Scientist: One loop valine of our target, a DUF1413 domain-containing protein from Eubacteriales, touches all three CDRs of the starting nanobody.

The target is: MDLLSRAIGRLETLDSNTQFILEDLFTSKEWSNLQNLNQTYSLGRSFKKVVDLNVLSVEALPDNGGTQRYKKI

The starting binder is: QWQLVESGGGLVQAGGSLRLSCTASGFTSSNYNGGWYRQTAGNEREWVAFINNGGITAYADSVKGRFTISRDNAKNTVYLQMNSLKPEDTAVYYCAARYRSRFHGYHWGQGTPVTVSS

The predicted pose of the binder on its target:
Amino acid sequence: MDLLSRAIGRLETLDSNTQFILEDLFTSKEWSNLQNLNQTYSLGRSFKKVVDLNVLSVEALPDNGGTQRYKKI
Amino acid sequence: QWQLVESGGGLVQAGGSLRLSCTASGFTSSNYNGGWYRQTAGNEREWVAFINNGGITAYADSVKGRFTISRDNAKNTVYLQMNSLKPEDTAVYYCAARYRSRFHGYHWGQGTPVTVSS
């Protein structure tokens, strides 16, 4: 199963105005596996690219120096 | 008022091709973003491809190089050309559309079944 496709499918279930980070779209076990495979950074970049296309009901929130935060619209 | 009508699904042998269409009615312009999702029984709906109103595209890794999303703004139609089909592409394919301007979630079609036989 494509990880990016999974994240994008799951975000559609979030309520409007929910703030989240990419990790929130995965279970703890799934996220730990991604960390162990060193895949979280590349997934994060790919997800942000799709958000920036303005094709998702998602807004990237301003950078606060930490993990990129998003809001479901 | 908003209606999305998918067409083009069916049965095809592995290695074959299908072209899905999604025609939108009730839209006043081409000011919308289009997409395709798919879902197999007992599983979550997964994203396949997007096209924004300016024609920029994005694809799931599982379909890159095989699927092409396109649009014809004059017809309010978004297409998914599916080539080199595999049995794992078997799913119900859903068209999705969202106004670019911000206030609405996706509108969904009823789905069109695609079966890829080995």

Colleague: That is target Val55, numbering sequentially along each chain rather than by an antibody scheme. Structures and binding outcomes alike are computed, not measured.

Scientist: Is predicted binding impaired by the binder change p.Phe50Tyr?

Colleague: No, it's preserved. Either ring at this CDR2 position rests on the target's hydrophobic patch of Ile8, Val50, Val55 and Leu56, so the hydroxyl seems to add little. The starting design remains the current lead, which only an improvement replaces.

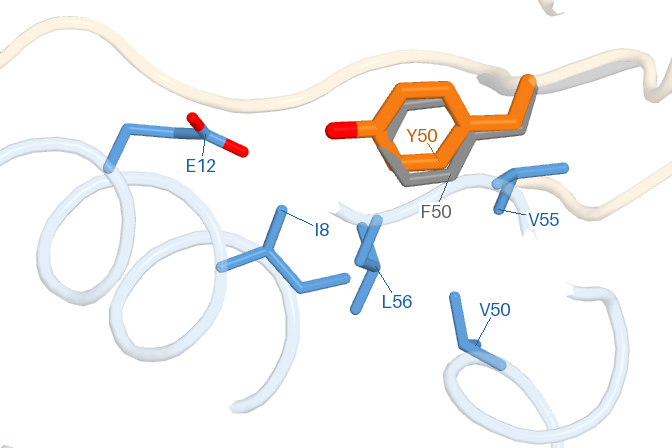
Binder p.Phe50Tyr, with the old side chain gray, the new one orange, and target Ile8, Val50, Val55 and Leu56 blue. The close-ups each come from a single predicted structure, whose polar contacts are dashed; a bond that most other predictions lack is treated as absent in the text.

Scientist: What does p.Gly105Glu do to affinity?

Colleague: Lowers it, in the prediction. This CDR3 glycine grazes target Ser57, and the variant has no reliable placement. A charged side chain may fit poorly there.

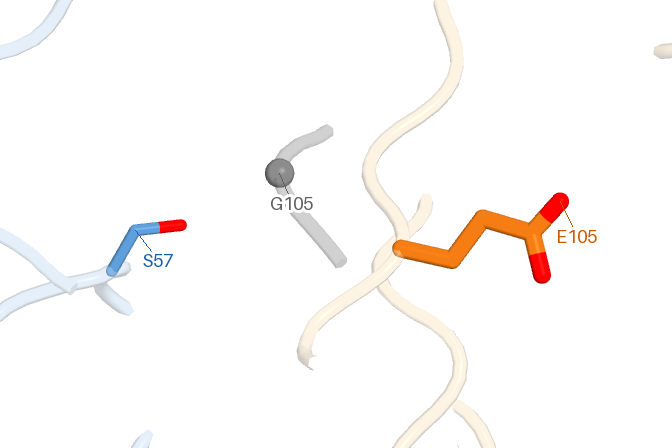
Binder p.Gly105Glu, overlaid on the earlier pose, near target Ser57.

Scientist: Gain, loss or no change from p.Phe50Met/p.Asn52Ile?

Colleague: A predicted loss. In CDR2, Phe50 covers the hydrophobic patch and Asn52 brushes target Leu53 and Val55. The variant's pose is uncertain, and neither change can be blamed alone.

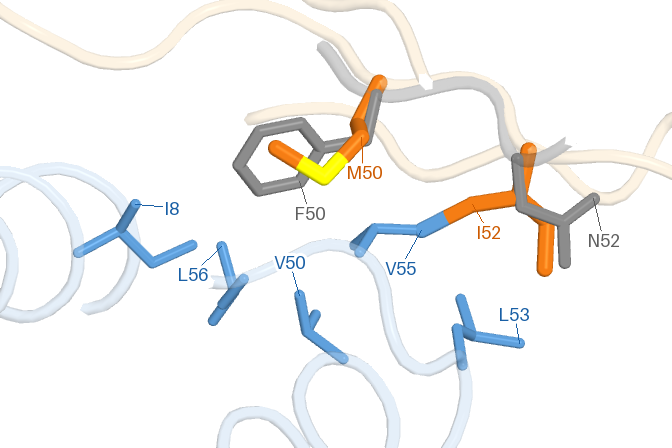
Binder p.Phe50Met/p.Asn52Ile with target Ile8, Val50, Leu53, Val55 and Leu56.

Scientist: Is binding impaired by p.Thr57Tyr/p.Arg102Tyr?

Colleague: Yes, as modelled. Thr57 in CDR2 and Arg102 in CDR3 only skim target Leu53 and Ile73, respectively. With both tyrosines, no dependable pose emerges to explain the loss.

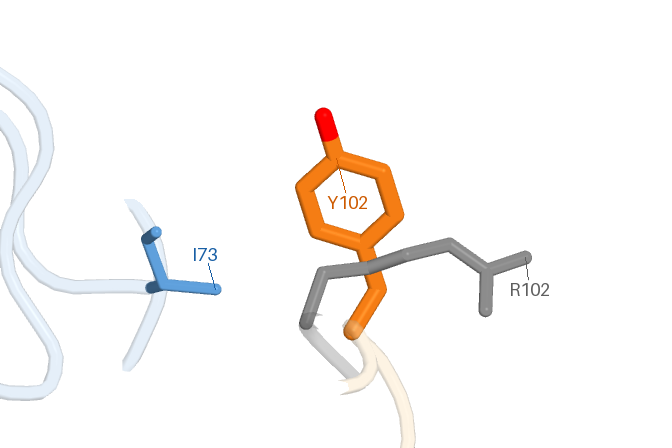
Binder p.Arg102Tyr near target Ile73.

Scientist: What does p.Thr57Arg/p.Tyr106Arg do to affinity?

Colleague: Nothing meaningful; predicted affinity holds steady. In CDR3, Arg106 replaces tyrosine's packing against target Glu12 with a salt bridge and keeps the hydrogen bond to target Val55's backbone. Binder Arg57 finds no steady partner. Despite the charge pairing, neither change is kept.

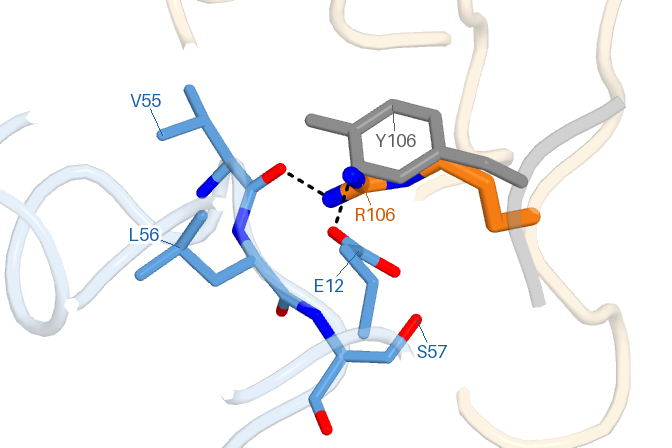
Binder p.Tyr106Arg with target Glu12 and Val55.

Scientist: Gain, loss or no change from p.Arg100Asn?

Colleague: No predicted change. This CDR3 position goes from grazing target Asn54 to hydrogen bonding with it. Meanwhile, binder Arg98 leaves target Ser57 for the Asn54 backbone, and binder Tyr106 loses its packing on target Glu12, so the effects may cancel.

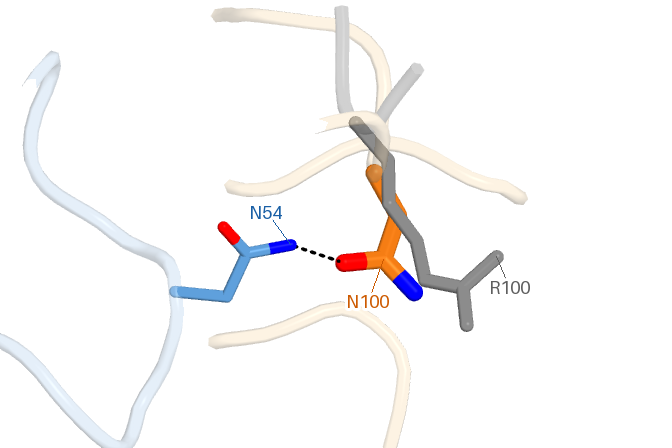
Binder p.Arg100Asn beside target Asn54.

Scientist: Is binding impaired by p.Ile56Gly?

Colleague: Not at all; it's predicted to be enhanced, making this the current lead. Either CDR2 residue scarcely reaches target Leu53, so local contacts don't explain it, though glycine may let the loop relax. In the framework, Asp61 gains packing on target Asp2, while Glu44 loses its salt bridge to target Arg10.

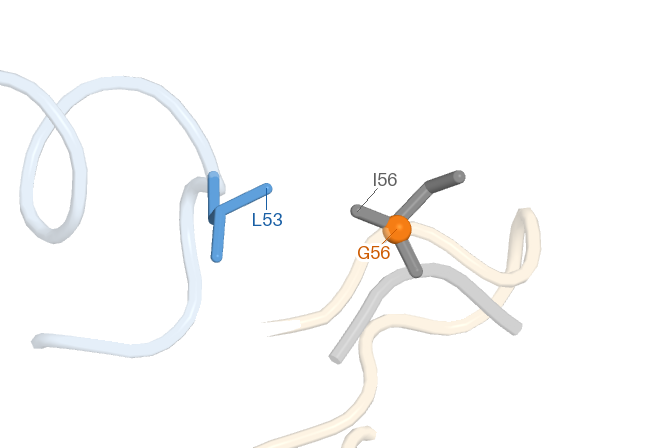
Binder p.Ile56Gly near target Leu53.

Scientist: What does p.Asn53Ser/p.Tyr106Trp do to affinity?

Colleague: Raises it greatly, by the prediction, and both changes join the current lead. Binder position 53, in CDR2, has no steady contact before or after. Trp106 trades tyrosine's hydrogen bond to the target Val55 backbone for packing against that valine. A broad indole suits a hydrophobic neighbour, but this step alone can't divide the credit.

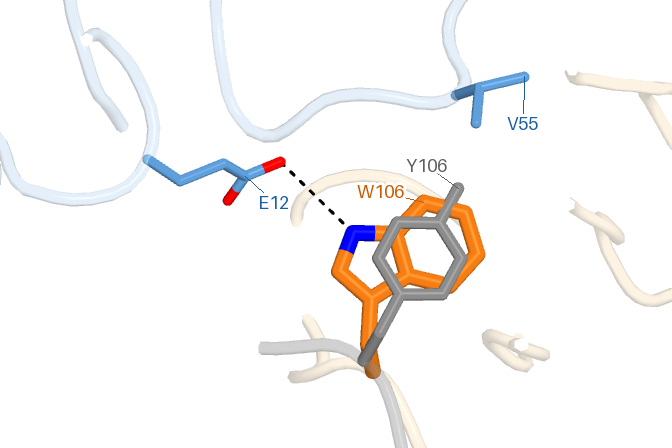
Binder p.Tyr106Trp with target Glu12 and Val55.

Scientist: Gain, loss or no change from p.Ser101Asp?

Colleague: No change in computed binding. Neither residue at this CDR3 position steadily engages the target, which may be why the charge is tolerated. Serine stays.

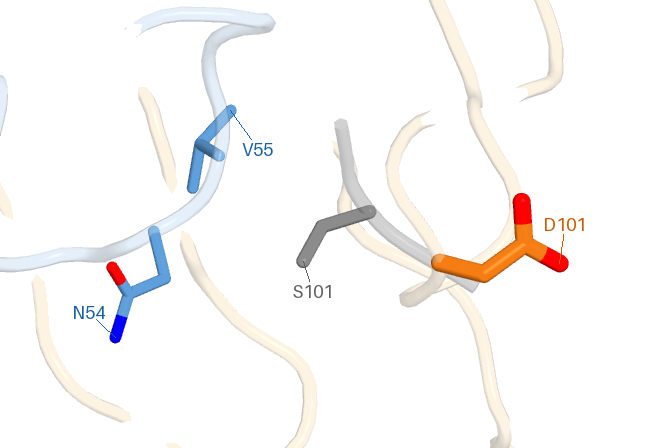
Binder p.Ser101Asp with target Asn54 and Val55.

Scientist: Is binding impaired by p.Arg98Leu/p.Ser101Tyr?

Colleague: Yes, severely, as modelled. Arg98 in CDR3 hydrogen bonds to target Val55's backbone, which leucine's side chain cannot do. Binder position 101 still lacks a steady contact, so suspicion falls on the leucine.

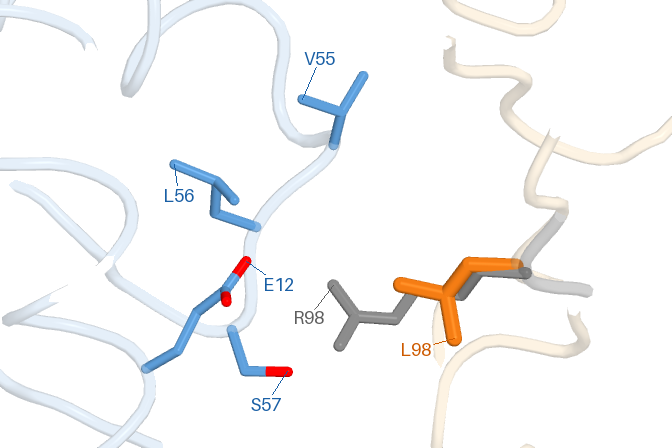
Binder p.Arg98Leu, from the paired change, with target Glu12, Val55, Leu56 and Ser57.

Scientist: What does p.Arg98Leu alone do to affinity?

Colleague: Lowers predicted affinity sharply, so leucine is enough to do the damage. It only brushes target Val55, probably leaving that backbone short of a polar partner. Binder Ser62 also loses its hold on target Asp2.

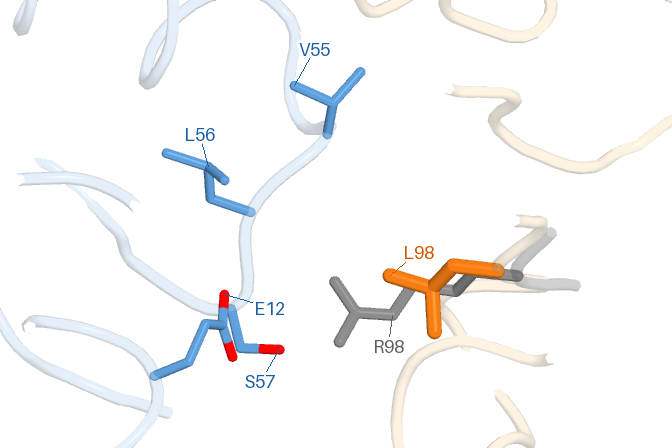
Binder p.Arg98Leu alone, with target Glu12, Val55, Leu56 and Ser57.

Scientist: Gain, loss or no change from p.Phe50Val?

Colleague: A large predicted loss. Phenylalanine spans target Ile8, Val50, Val55 and Leu56, whereas valine reaches only Val55. Since tyrosine is tolerated, the patch seems to need an aromatic ring's reach as well as hydrophobicity.

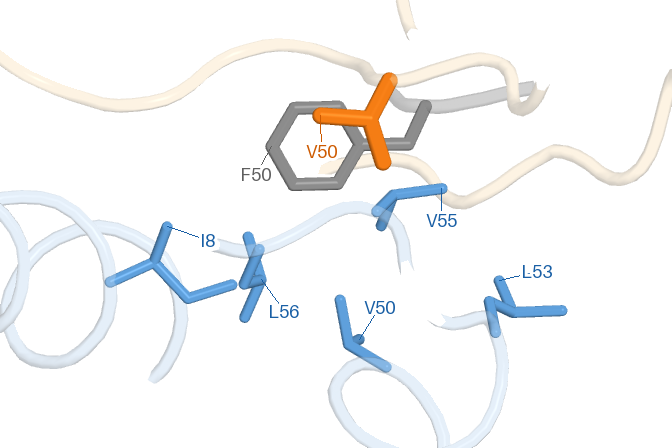
Binder p.Phe50Val with target Ile8, Val50, Val55 and Leu56.

Scientist: Is binding impaired by p.Asn52Tyr?

Colleague: Yes, predicted binding falls steeply. In the current lead, Asn52 hydrogen bonds to target Leu53's backbone. A bulky ring may not fit where that small amide sits, though the variant's pose is too uncertain to tell.

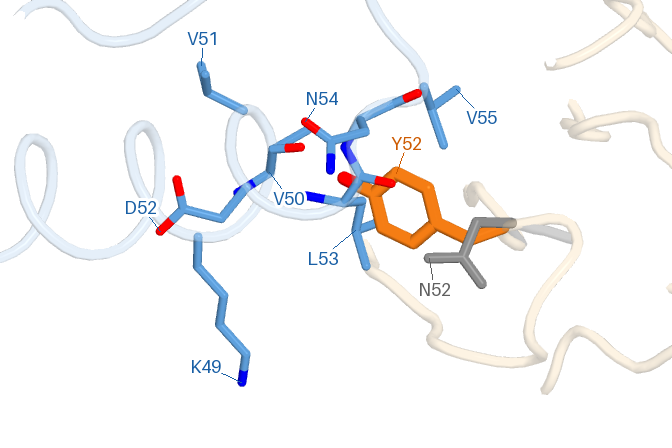
Binder p.Asn52Tyr, overlaid on the earlier pose, with target Lys49 through Val55.

Scientist: What does p.Trp106Tyr do to affinity?

Colleague: Lowers it greatly, in the prediction. The hydrogen bond to target Val55's backbone returns, but the packing on that valine goes. Because binder Ser53 stays, this step isolates tryptophan's value and suggests that packing matters more here than that bond.

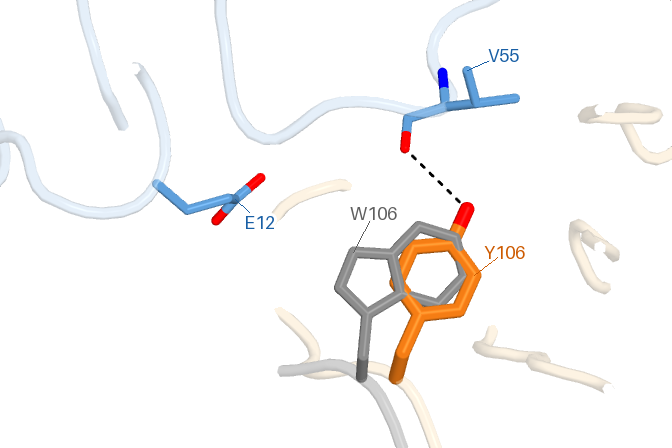
Binder p.Trp106Tyr with target Glu12 and Val55.

Scientist: Gain, loss or no change from p.Thr57Ile?

Colleague: A modelled loss. Both side chains make only glancing contact with target Leu53, so the contacts offer no explanation.

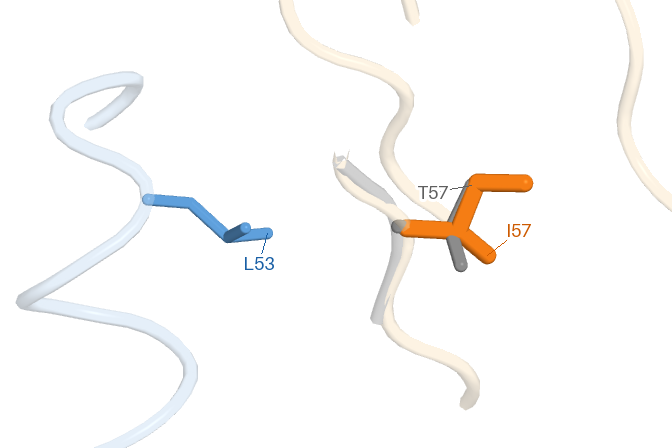
Binder p.Thr57Ile near target Leu53.

Scientist: Is binding impaired by p.Gly56Val/p.Arg98Tyr?

Colleague: Yes, heavily, as computed. The pair adds bulk near target Leu53 and removes the arginine that bonds to target Val55's backbone. Either could matter, and the variant has no trustworthy pose to examine.

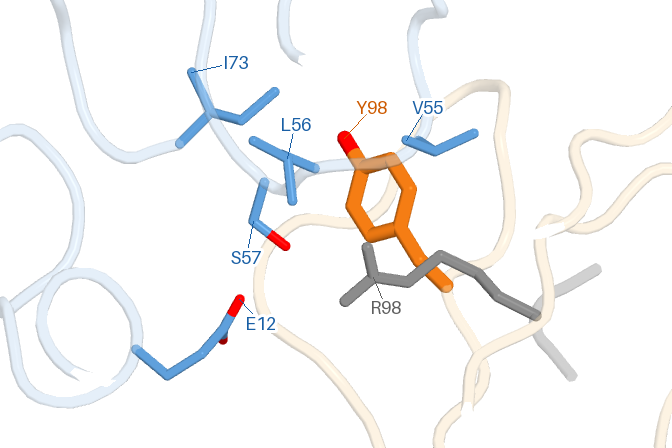
Binder p.Arg98Tyr with target Glu12, Val55, Leu56, Ser57 and Ile73.

Scientist: What does p.Arg98Asn do to affinity?

Colleague: Raises predicted affinity, and it enters the current lead. Asparagine keeps the hydrogen bond to target Val55's backbone with a shorter, neutral side chain. Binder Tyr37 gains a hydrogen bond to target Glu12, and binder Ala58 settles against target Val50. A compact donor may let the surfaces fit more closely.

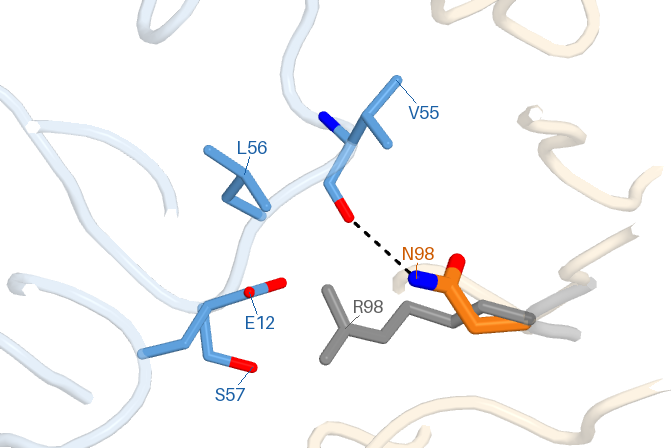
Binder p.Arg98Asn with target Glu12, Val55, Leu56 and Ser57.

Scientist: Gain, loss or no change from p.Arg100Asn in this background?

Colleague: No predicted change, so arginine stays. Here Arg100 lies against target Asn54 and hydrogen bonds to the backbones of target Asn54 and Leu56, while asparagine makes no lasting contact. Those interactions appear dispensable.

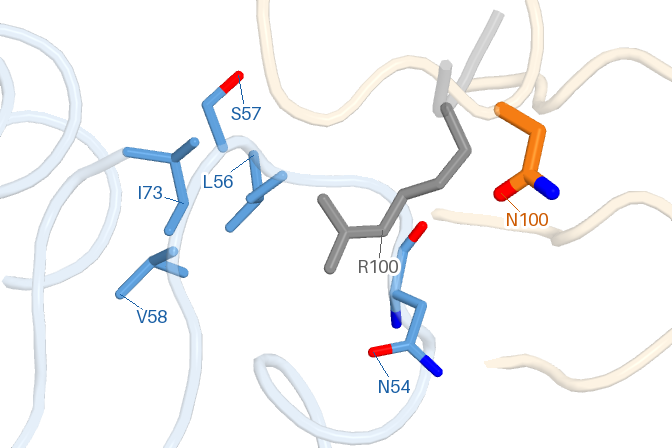
Binder p.Arg100Asn with target Asn54 and Leu56.

Scientist: Which design is best overall?

Colleague: The one carrying p.Asn53Ser/p.Ile56Gly/p.Arg98Asn/p.Tyr106Trp. It is predicted to bind far better than the start, with a confidently modelled interface.

Its sequence is: QWQLVESGGGLVQAGGSLRLSCTASGFTSSNYNGGWYRQTAGNEREWVAFINSGGGTAYADSVKGRFTISRDNAKNTVYLQMNSLKPEDTAVYYCAANYRSRFHGWHWGQGTPVTVSS

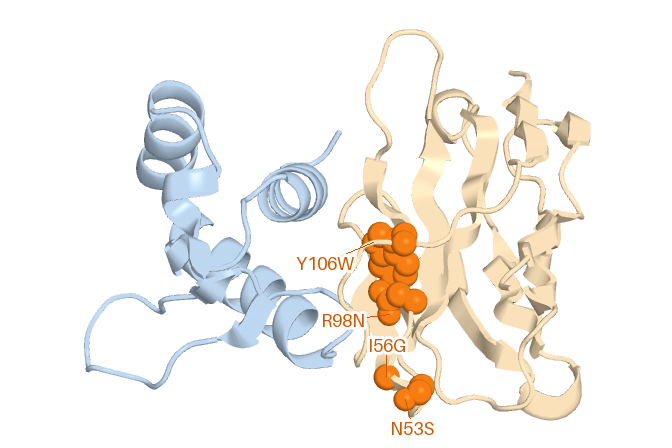
The final complex, with the target pale blue, the binder pale orange, and side chains that differ from the start as orange spheres.

Scientist: So what does this target want from a binder?

Colleague: The predictions favor aromatic cover around target Val55: a ring at binder position 50 across the hydrophobic patch, and tryptophan at 106, which in the final design also hydrogen bonds to target Glu12. For the target loop's backbone, they favor compact hydrogen bond partners, namely binder Asn52 and Asn98. Glycine at binder position 56 is preferred too, for less clear reasons. In the framework, Trp47 lies against target Leu4, Ser5, Ile8 and Val50, while binder Asp61 and Ser62 hold target Asp2, though no step tests them.

In the binder, the predictions argue against valine at 50, tyrosine at 52, isoleucine at 57, leucine at 98, glutamate at 105 and a return to tyrosine at 106. Positions 100 and 101 look more forgiving.